# Side chains at the interface of a minibinder and the potassium-transporting ATPase B chain

The target is the potassium-transporting ATPase B chain.

Target sequence: MKYDVSEVGEIEINTIVFDLNGTLQVQGSIPEGVRERLAKLRELGFSLVFFTGDARGNAHEIAEELGIEFRKCVNGAEKEAAMSDFDKETTAAIGNARIDIGTFRNAKLAIGTLQAEGIHTGILKHIDVLVPSINDALDFFLDEAAFKATMRT

Starting binder sequence: SKVREFQKTKAFKKEFKKFKKEFKKYAKRHGFKPSDSYEKEMRLLFQFALKYGARMIKEAEEAGASEDEIEATEILFMALLLGMLEELRRRAAQ

Structure prediction before any mutation:
């Protein structure tokens, strides 16, 4: 998707990388409305992938439920390394924790979420947008007017 | 709980009053009306908070703040945001 932001220029995002725990999955469950929003983003042509340590061994099951792909990453360094698989200039990263800082630094657009599991304060200088929930982060990409208003300035 | 204990101090309460006043001004400038939804107010709060927090960090860095002072500033910012979030949630639950 191309976003023409007044006085900033054109921003193109076609890939979104998520953290799983504390982001796509909150307190062990996928929030209502996430699957629908991910489906809409796929219809718009976004490539969608989540990073997970897969400690429970059920990442394939979660990926199937969400309809998106995953990469196994057990720490921040592995997340940062996996970002080399994506074009930094067209990739957004969404997360809530310190181990996401390497991901944020290797994305064009970094979005922090604050949900029931909280947010690590050290990420504040590494994110461009702060949102209250994962659905708000997803809606940011689905709602061109909201994207343009937030990115202006 | 470190954040919650800090929120009881007089120093925090002074900063929180200032934060709320600034948010109210920001929301008004961005067209927020009392009839608007809780969800719209929440989105405005988070947009405001990121700018406010970034300014807090920038000002501390320009004043020569140590790494520990930057961390304390980040904790203060998080306490302010969580405190305001609690207020909005309480209002919505009524």
């Amino acid at each position: 998707m191309k976003y023409d932001v007044s006085e900033v220029g054109e921003i193109e995002i076609n890939t979104i990388v998520f953290d799983l725990n504390g982001t796509l999955q909150v307190q062990g469950s996928i929030p209502e409305g996430v699957r629908e929003r991910l489906a809409k983003l796929r219809e718009l042509g976004f490539s969608l992938v989540f990073f997970t340590g897969d400690a429970r061994g059920n990442a394939h099951e979660i990926a199937e439920e969400l309809g998106i792909e995953f990469r196994k990453c057990v720490n921040g360094a592995e997340k940062e390394a996996a970002m080399s698989d994506f074009d930094k200039e067209t990739t957004a990263a969404i997360g809530n924790a310190r181990i996401d800082i390497g991901t944020f630094r290797n994305a064009k657009l970094a979005i922090g979420t604050l949900q029931a599991e909280g947010i690590h304060t050290g990420i504040l200088k590494h994110i461009d947008v702060l949102v209250p929930s994962i659905n708000d982060a997803l809606d940011f990409f689905l709602d061109e007017a909201a994207f343009k208003a937030t990115m202006r300035t | 709980s470190k954040v919650r204990e800090f929120q009881k101090t007089k120093a925090f309460k002074k900063e929180f009053k200032k934060f709320k006043k600034e948010f109210k001004k920001y929301a008004k400038r961005h067209g927020f009306k009392p009839s608007d939804s809780y969800e719209k107010e929440m989105r405005l709060l988070f947009q405001f908070a990121l700018k406010y927090g970034a300014r807090m960090i920038k000002e501390a860095e320009e004043a020569g703040a140590s790494e520990d002072e930057i961390e304390a500033t980040e904790i203060l910012f998080m306490a302010l945001l969580l405190g305001m979030l609690e207020e909005l949630r309480r209002r919505a639950a009524q």

Every structure here is predicted, and every effect comes from comparing computed interfaces rather than from measurement.

## The nonpolar surface around target Leu114

In the starting binder, our first parent sequence, Phe46 on helix 3 rests against target Leu114, Leu130, Val131 and Pro132, while Lys51 has no lasting partner. Does F46V/K51R make the association less stable?

Yes, the predicted association weakens, and the parent sequence stays. The variant cannot be placed reliably on the target, so there are no new contacts to read. Valine is probably too short to cover the surface that the ring spans, though this design alone cannot separate the two mutations.

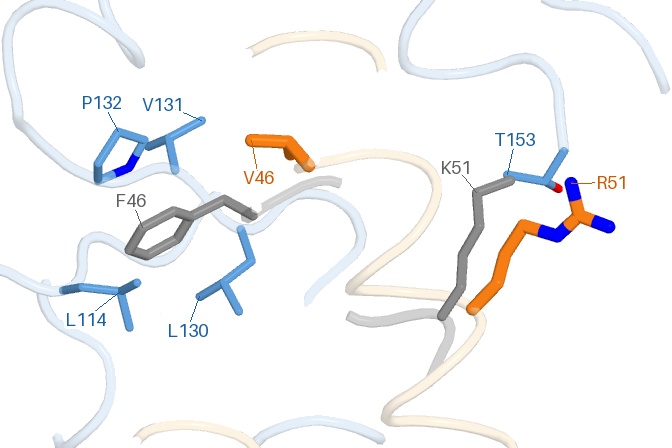
F46V/K51R with target Leu114, Leu130, Val131, Pro132 and Thr153, showing old side chains in gray, new ones in orange and target residues in blue. The close-ups each come from a single predicted structure, whose polar contacts are dashed; the text goes by what most predictions agree on, which may be fewer bonds.

On the binder's helix 4, Phe77 lies against target Leu124, and Leu81 against target Leu114. Does F77P/L81H sacrifice binding strength?

Yes, predicted strength is lost, and no dependable binding arrangement emerges. Either mutation could be responsible: proline lacks the backbone NH that a helix uses for hydrogen bonding, and histidine brings a polar ring to a nonpolar contact.

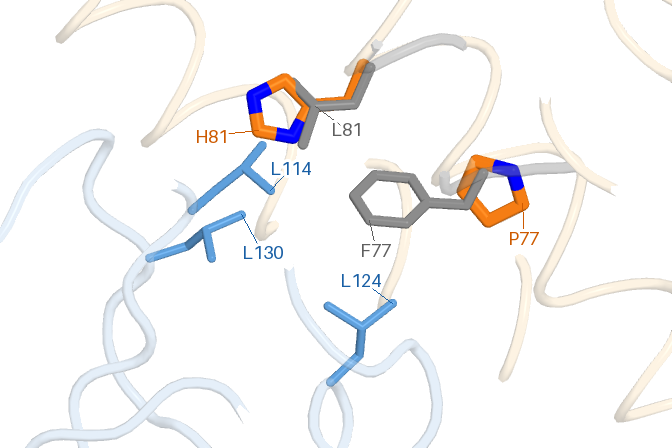
F77P/L81H laid onto the parent's pose, with target Leu114, Leu124 and Leu130.

Suppose binder Phe46 keeps its ring, which covers target Leu114 and Leu130 through Pro132, and gains only a hydroxyl. What happens to binding in the F46Y variant?

It is predicted to go down, and the binder's position is again uncertain. This time the loss belongs to a single mutation. A plausible reason is that a hydroxyl must shed water to enter this nonpolar patch and gets too little in return.

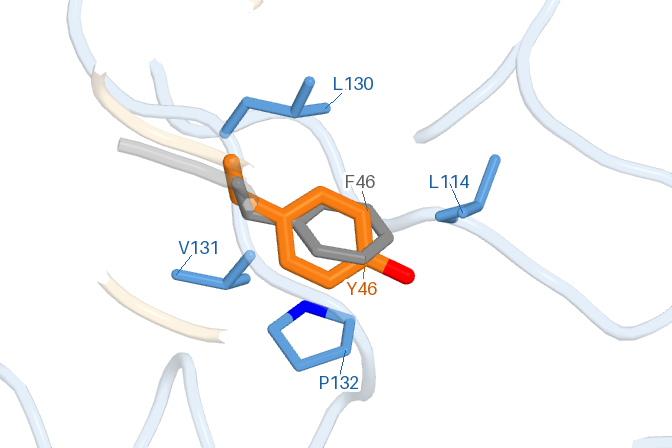
F46Y with target Leu114, Leu130, Val131 and Pro132.

Binder Phe46 and Leu81 both meet target Leu114, from different helices. F46L/L81Y takes a ring from the first position and puts one at the second. What is its effect on binding?

Negative, according to the prediction, so the starting design remains the parent sequence. With no trustworthy pose, we can only infer that leucine covers the patch less well, that tyrosine is too bulky or polar at position 81, or both.

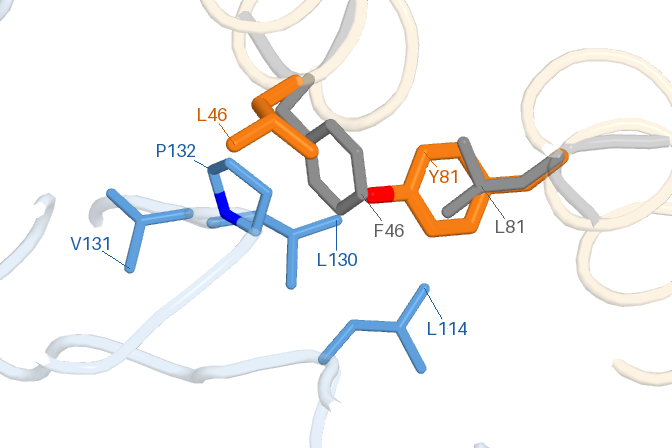
F46L/L81Y laid onto the parent's pose, with target Leu114, Leu130, Val131 and Pro132.

## The middle of binder helix 3

Binder Ala54 makes no consistent contact with the target. Could you tell me whether A54K is likely to hurt the interaction?

No, it is predicted to help, and by a large margin. A54K joins the parent sequence. The new Lys54 forms a hydrogen bond to the backbone of target Ile127, in a loop. Loops often leave backbone carbonyls available, and lysine has both the reach and the donor group that alanine lacks. This bond probably anchors helix 3 beside the nonpolar patch.

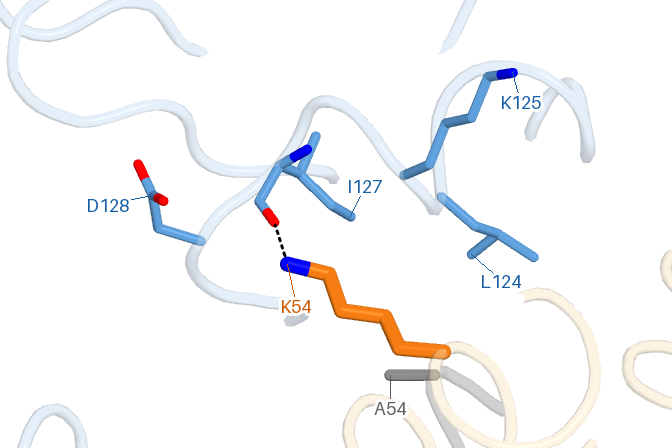
A54K with target Leu124, Lys125, Ile127 and Asp128.

In this new parent, binder Lys51 hydrogen-bonds to the backbone of target Thr153. Does K51R make the association less stable?

No, modelled stability is about the same, and the parent keeps its lysine. Arg51 gives up the hydrogen bond and only grazes target Glu7. Thr153 is the last residue of the target sequence shown, and a bond to a potentially mobile chain end may be worth little. The result also points toward F46V as the trouble in F46V/K51R, although that design had a different parent.

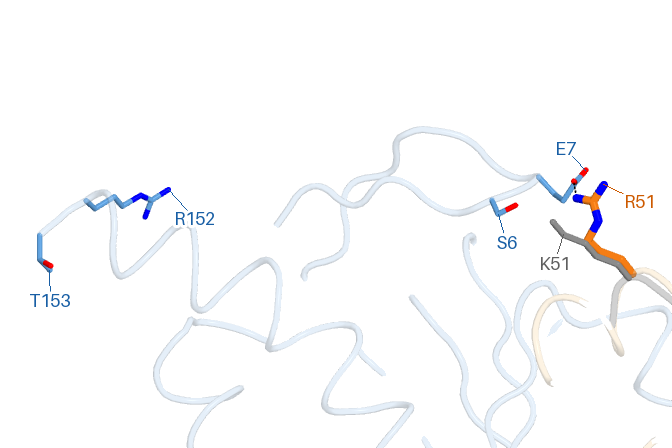
K51R with target Ser6, Glu7, Arg152 and Thr153.

## Binder helix 4 and the helices around it

Binder Phe6, on helix 1, has no regular contact with the target, and Leu85, on helix 4, just brushes target Leu114. Does F6A/L85R sacrifice binding strength?

No, predicted strength improves, and both mutations enter the parent sequence. Locally, little changes: Ala6 has no partner, and Arg85 still only brushes Leu114. Elsewhere, binder Arg43 settles against target Asp136 and binder Lys51 hydrogen-bonds to the backbone of target Arg152, while binder Glu61 loses a salt bridge with target Lys125. The binder may be sitting a little differently, but we cannot credit either mutation alone.

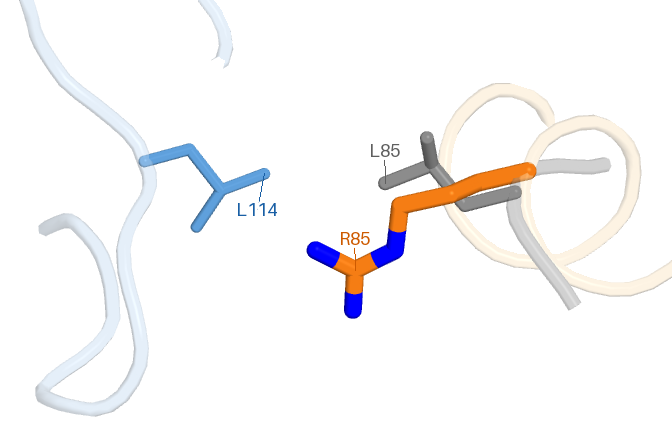
L85R with target Leu114.

Binder Leu82 packed against target Leu114 at the start, but in the current parent it scarcely reaches it. What happens to binding in the L82S variant?

It is expected to stay put, and the mutation is not kept. Ser82 has no stable target contact. Binder Ile57 now leans on target Lys125 and the Glu61 salt bridge returns, while the contacts just gained by binder Arg43 and Lys51 disappear. These changes may offset one another, and the leucine itself seems to contribute little.

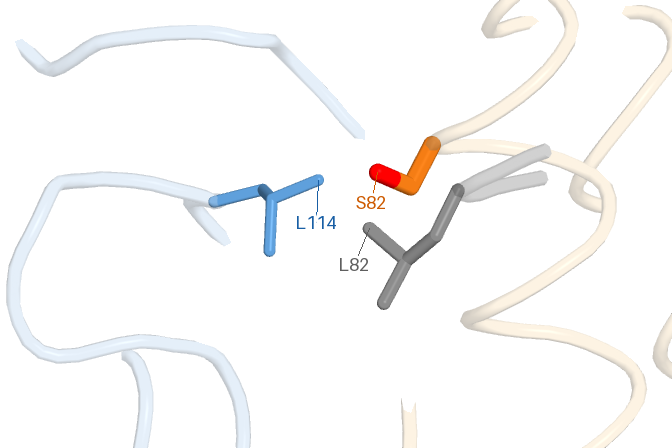
L82S with target Leu114.

Binder Phe77 still lies against target Leu124, and F77A cuts it back to a methyl group. What is the effect on binding?

Positive, as modelled, and F77A passes into the parent sequence. Ala77 hardly reaches Leu124, but binder Leu50 now packs against that residue. Binder Lys54 comes to rest on target Lys125, and Glu61 regains its salt bridge there. Hydrogen bonds from binder Gln47 to target Thr150 and from binder Lys51 to the target Arg152 backbone are lost.

Perhaps the ring was keeping helix 3 from settling against target Leu124 and Lys125. Alanine makes room while favoring a helix, which the proline tried earlier at this position does not do.

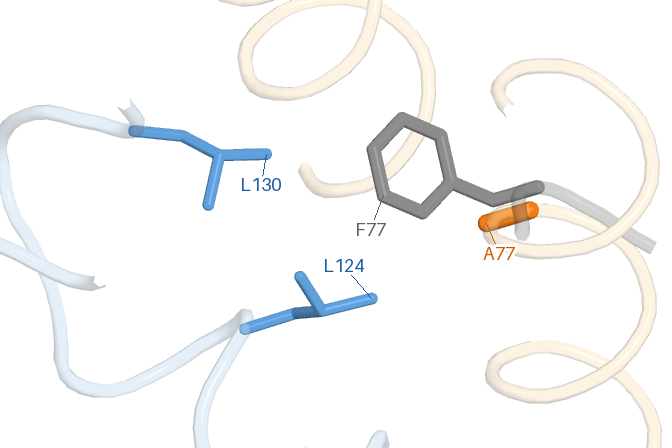
F77A with target Leu124 and Leu130.

Binder Lys10, on helix 2, has no persistent partner on the target. Would you expect K10P to hurt the interaction?

The predicted interaction stays about the same, and so the parent is unchanged. Pro10 finds no partner either. The position lies near the beginning of its helix, where proline is usually easier to accommodate, which may explain the tolerance.

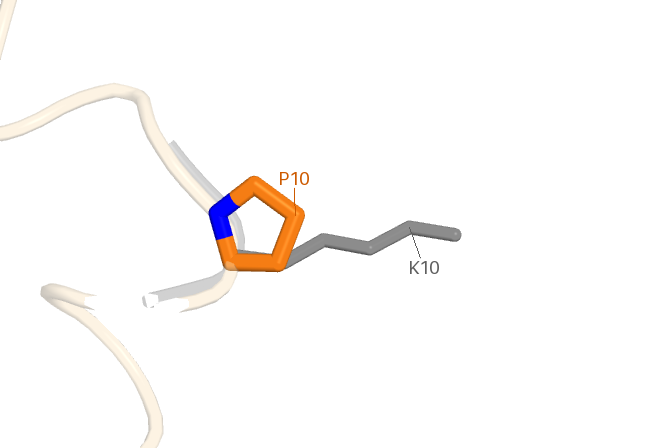
K10P, with no target residue near enough to draw.

Back on helix 4, binder Glu74 sits against target Thr121. Does E74H make the association less stable?

Yes, the computed association is less stable, and Glu74 stays. Yet His74 touches target Thr121, Gly122 and Leu124. Binder Ile57 also gains packing with target Leu124 and Lys125, and binder His30 with target Thr153, although Lys54 no longer rests on Lys125.

Broader contact, then, need not mean better predicted binding. The contacts do not settle why, but removing a negative charge near target Lys125 may matter, or the ring may fit awkwardly against the target helix.

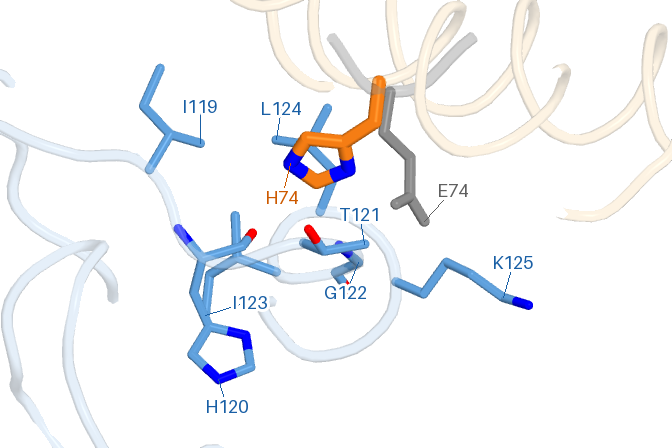
E74H with the target stretch from Ile119 to Lys125.

Binder Phe46 still covers target Leu114 and Leu130 through Pro132, and Glu74 still meets target Thr121. Does F46Y/E74A sacrifice binding strength in this parent?

Yes, modelled strength falls, and neither mutation is kept. Tyr46 retains the ring's contacts and adds a hydrogen bond to the backbone of target Leu114, a residue that binder Leu81 now packs against too. Ala74 only skims target Thr121 and Leu124. Since F46Y also lost ground alone, the new bond may not repay the cost of burying a hydroxyl, but reduced packing at position 74 could contribute as well.

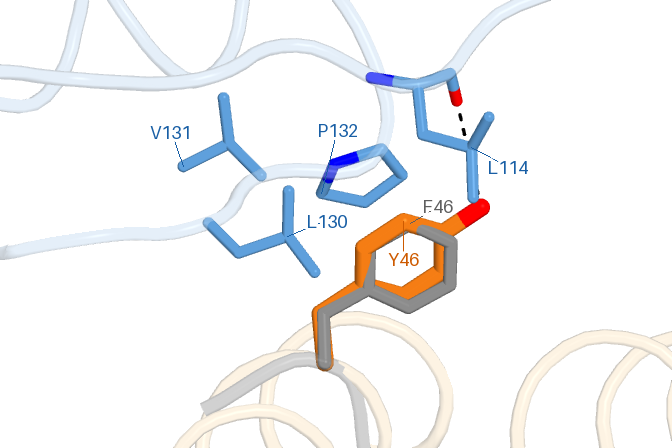
F46Y, from the F46Y/E74A design, with target Leu114, Leu130, Val131 and Pro132.

## The rim of the interface

In the current parent, binder Lys51 has no lasting partner, while Glu61 forms its salt bridge with target Lys125. What happens to binding in the K51R/E61D variant?

The prediction is that it holds level, and the parent stands. Neither Arg51 nor the shorter Asp61 keeps up a contact with the target, but binder Glu74 now pairs with Lys125. One acid may be standing in for another, or this salt bridge may simply add little.

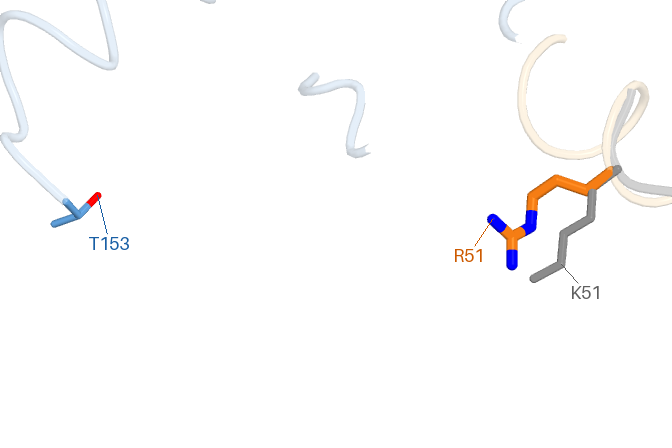
K51R, from the K51R/E61D design, with target Thr153.

Binder His30, on helix 2, does not consistently touch the target. What verdict describes the effect of H30F on binding?

Neutral, by prediction, so the parent keeps His30. Phe30 does not engage the target either, and a more hydrophobic ring presumably earns nothing without a surface to lie on.

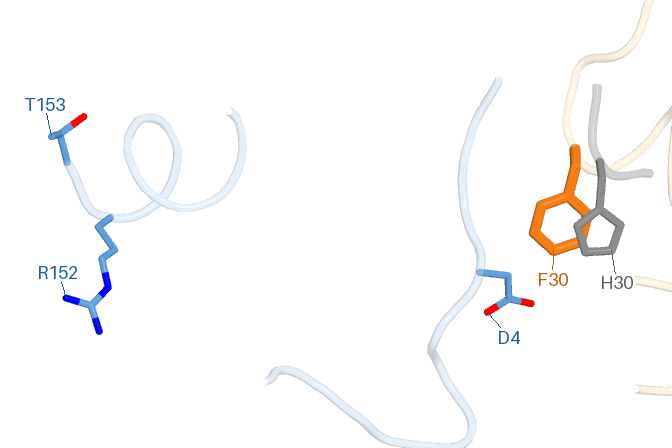
H30F with target Asp4, Arg152 and Thr153.

Neither Lys10 nor His30 of the binder has a regular target partner. Can you say whether K10P/H30Q is likely to hurt the interaction?

No, the computed interaction is about the same, and the pair is not carried forward. Pro10 and Gln30 also lack steady contacts, consistent with these positions having little influence on the interface.

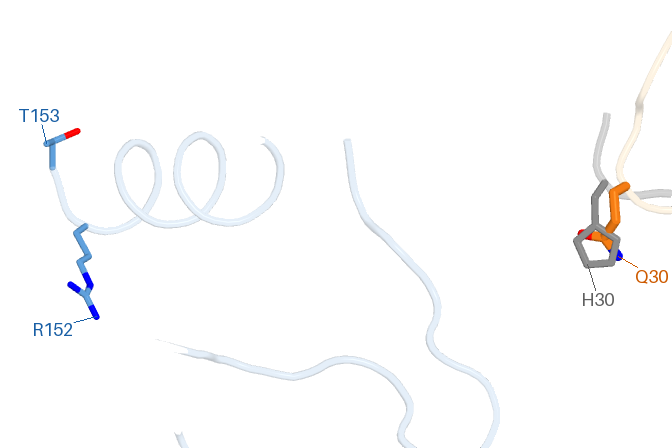
H30Q with target Arg152 and Thr153.

## The interface as a whole

The best design of the series carries F6A/A54K/F77A/L85R. Its predicted binding is far better than that of the start, and its interface is modelled with confidence.

Final binder sequence: SKVREAQKTKAFKKEFKKFKKEFKKYAKRHGFKPSDSYEKEMRLLFQFALKYGKRMIKEAEEAGASEDEIEATEILAMALLLGMREELRRRAAQ

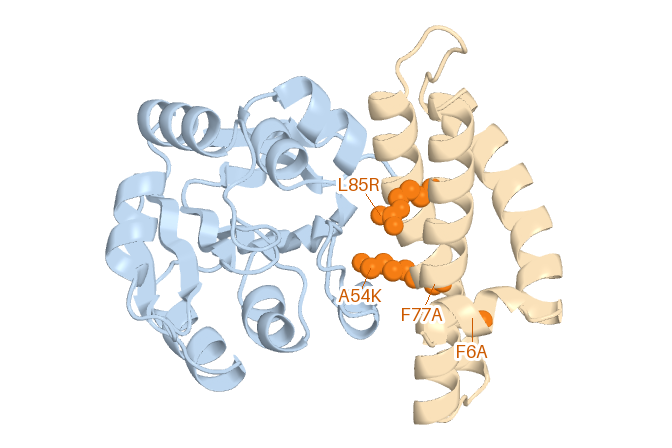
The whole final complex, with the target in pale blue, the binder in pale orange and side chains that differ from the start as orange spheres.

So what does this target want from a binder? The predictions favor nonpolar side chains over target Leu114 and the stretch from Val129 to Pro132. Binder Phe46 is central, and every design that replaces it fares worse. Around it, binder Met42 meets target Pro132, Leu50 spans target Leu124 and Ile127 through Leu130, and Met78 covers target Ile119, Thr121 and Leu124, though no mutation tests these positions.

Beside that patch, the predictions favor a long hydrogen-bond donor at binder position 54, where lysine reaches the target Ile127 backbone and gives the largest gain. They prefer small, helix-friendly alanine to phenylalanine at position 77, and glutamate to histidine at position 74. Ala6 and Arg85 are supported only as a pair. Salt bridges from binder Arg43 to target Asp136 and from binder Glu61 to target Lys125 border the interface, and the latter appears replaceable.

The predictions argue against shrinking Phe46 or giving it a hydroxyl and, less firmly because the mutations come in pairs, against proline within helix 4 or polar rings at position 81. They offer little reward for the changes tried at binder positions 10, 30, 51 and 82, where contact with the target is marginal or comes and goes.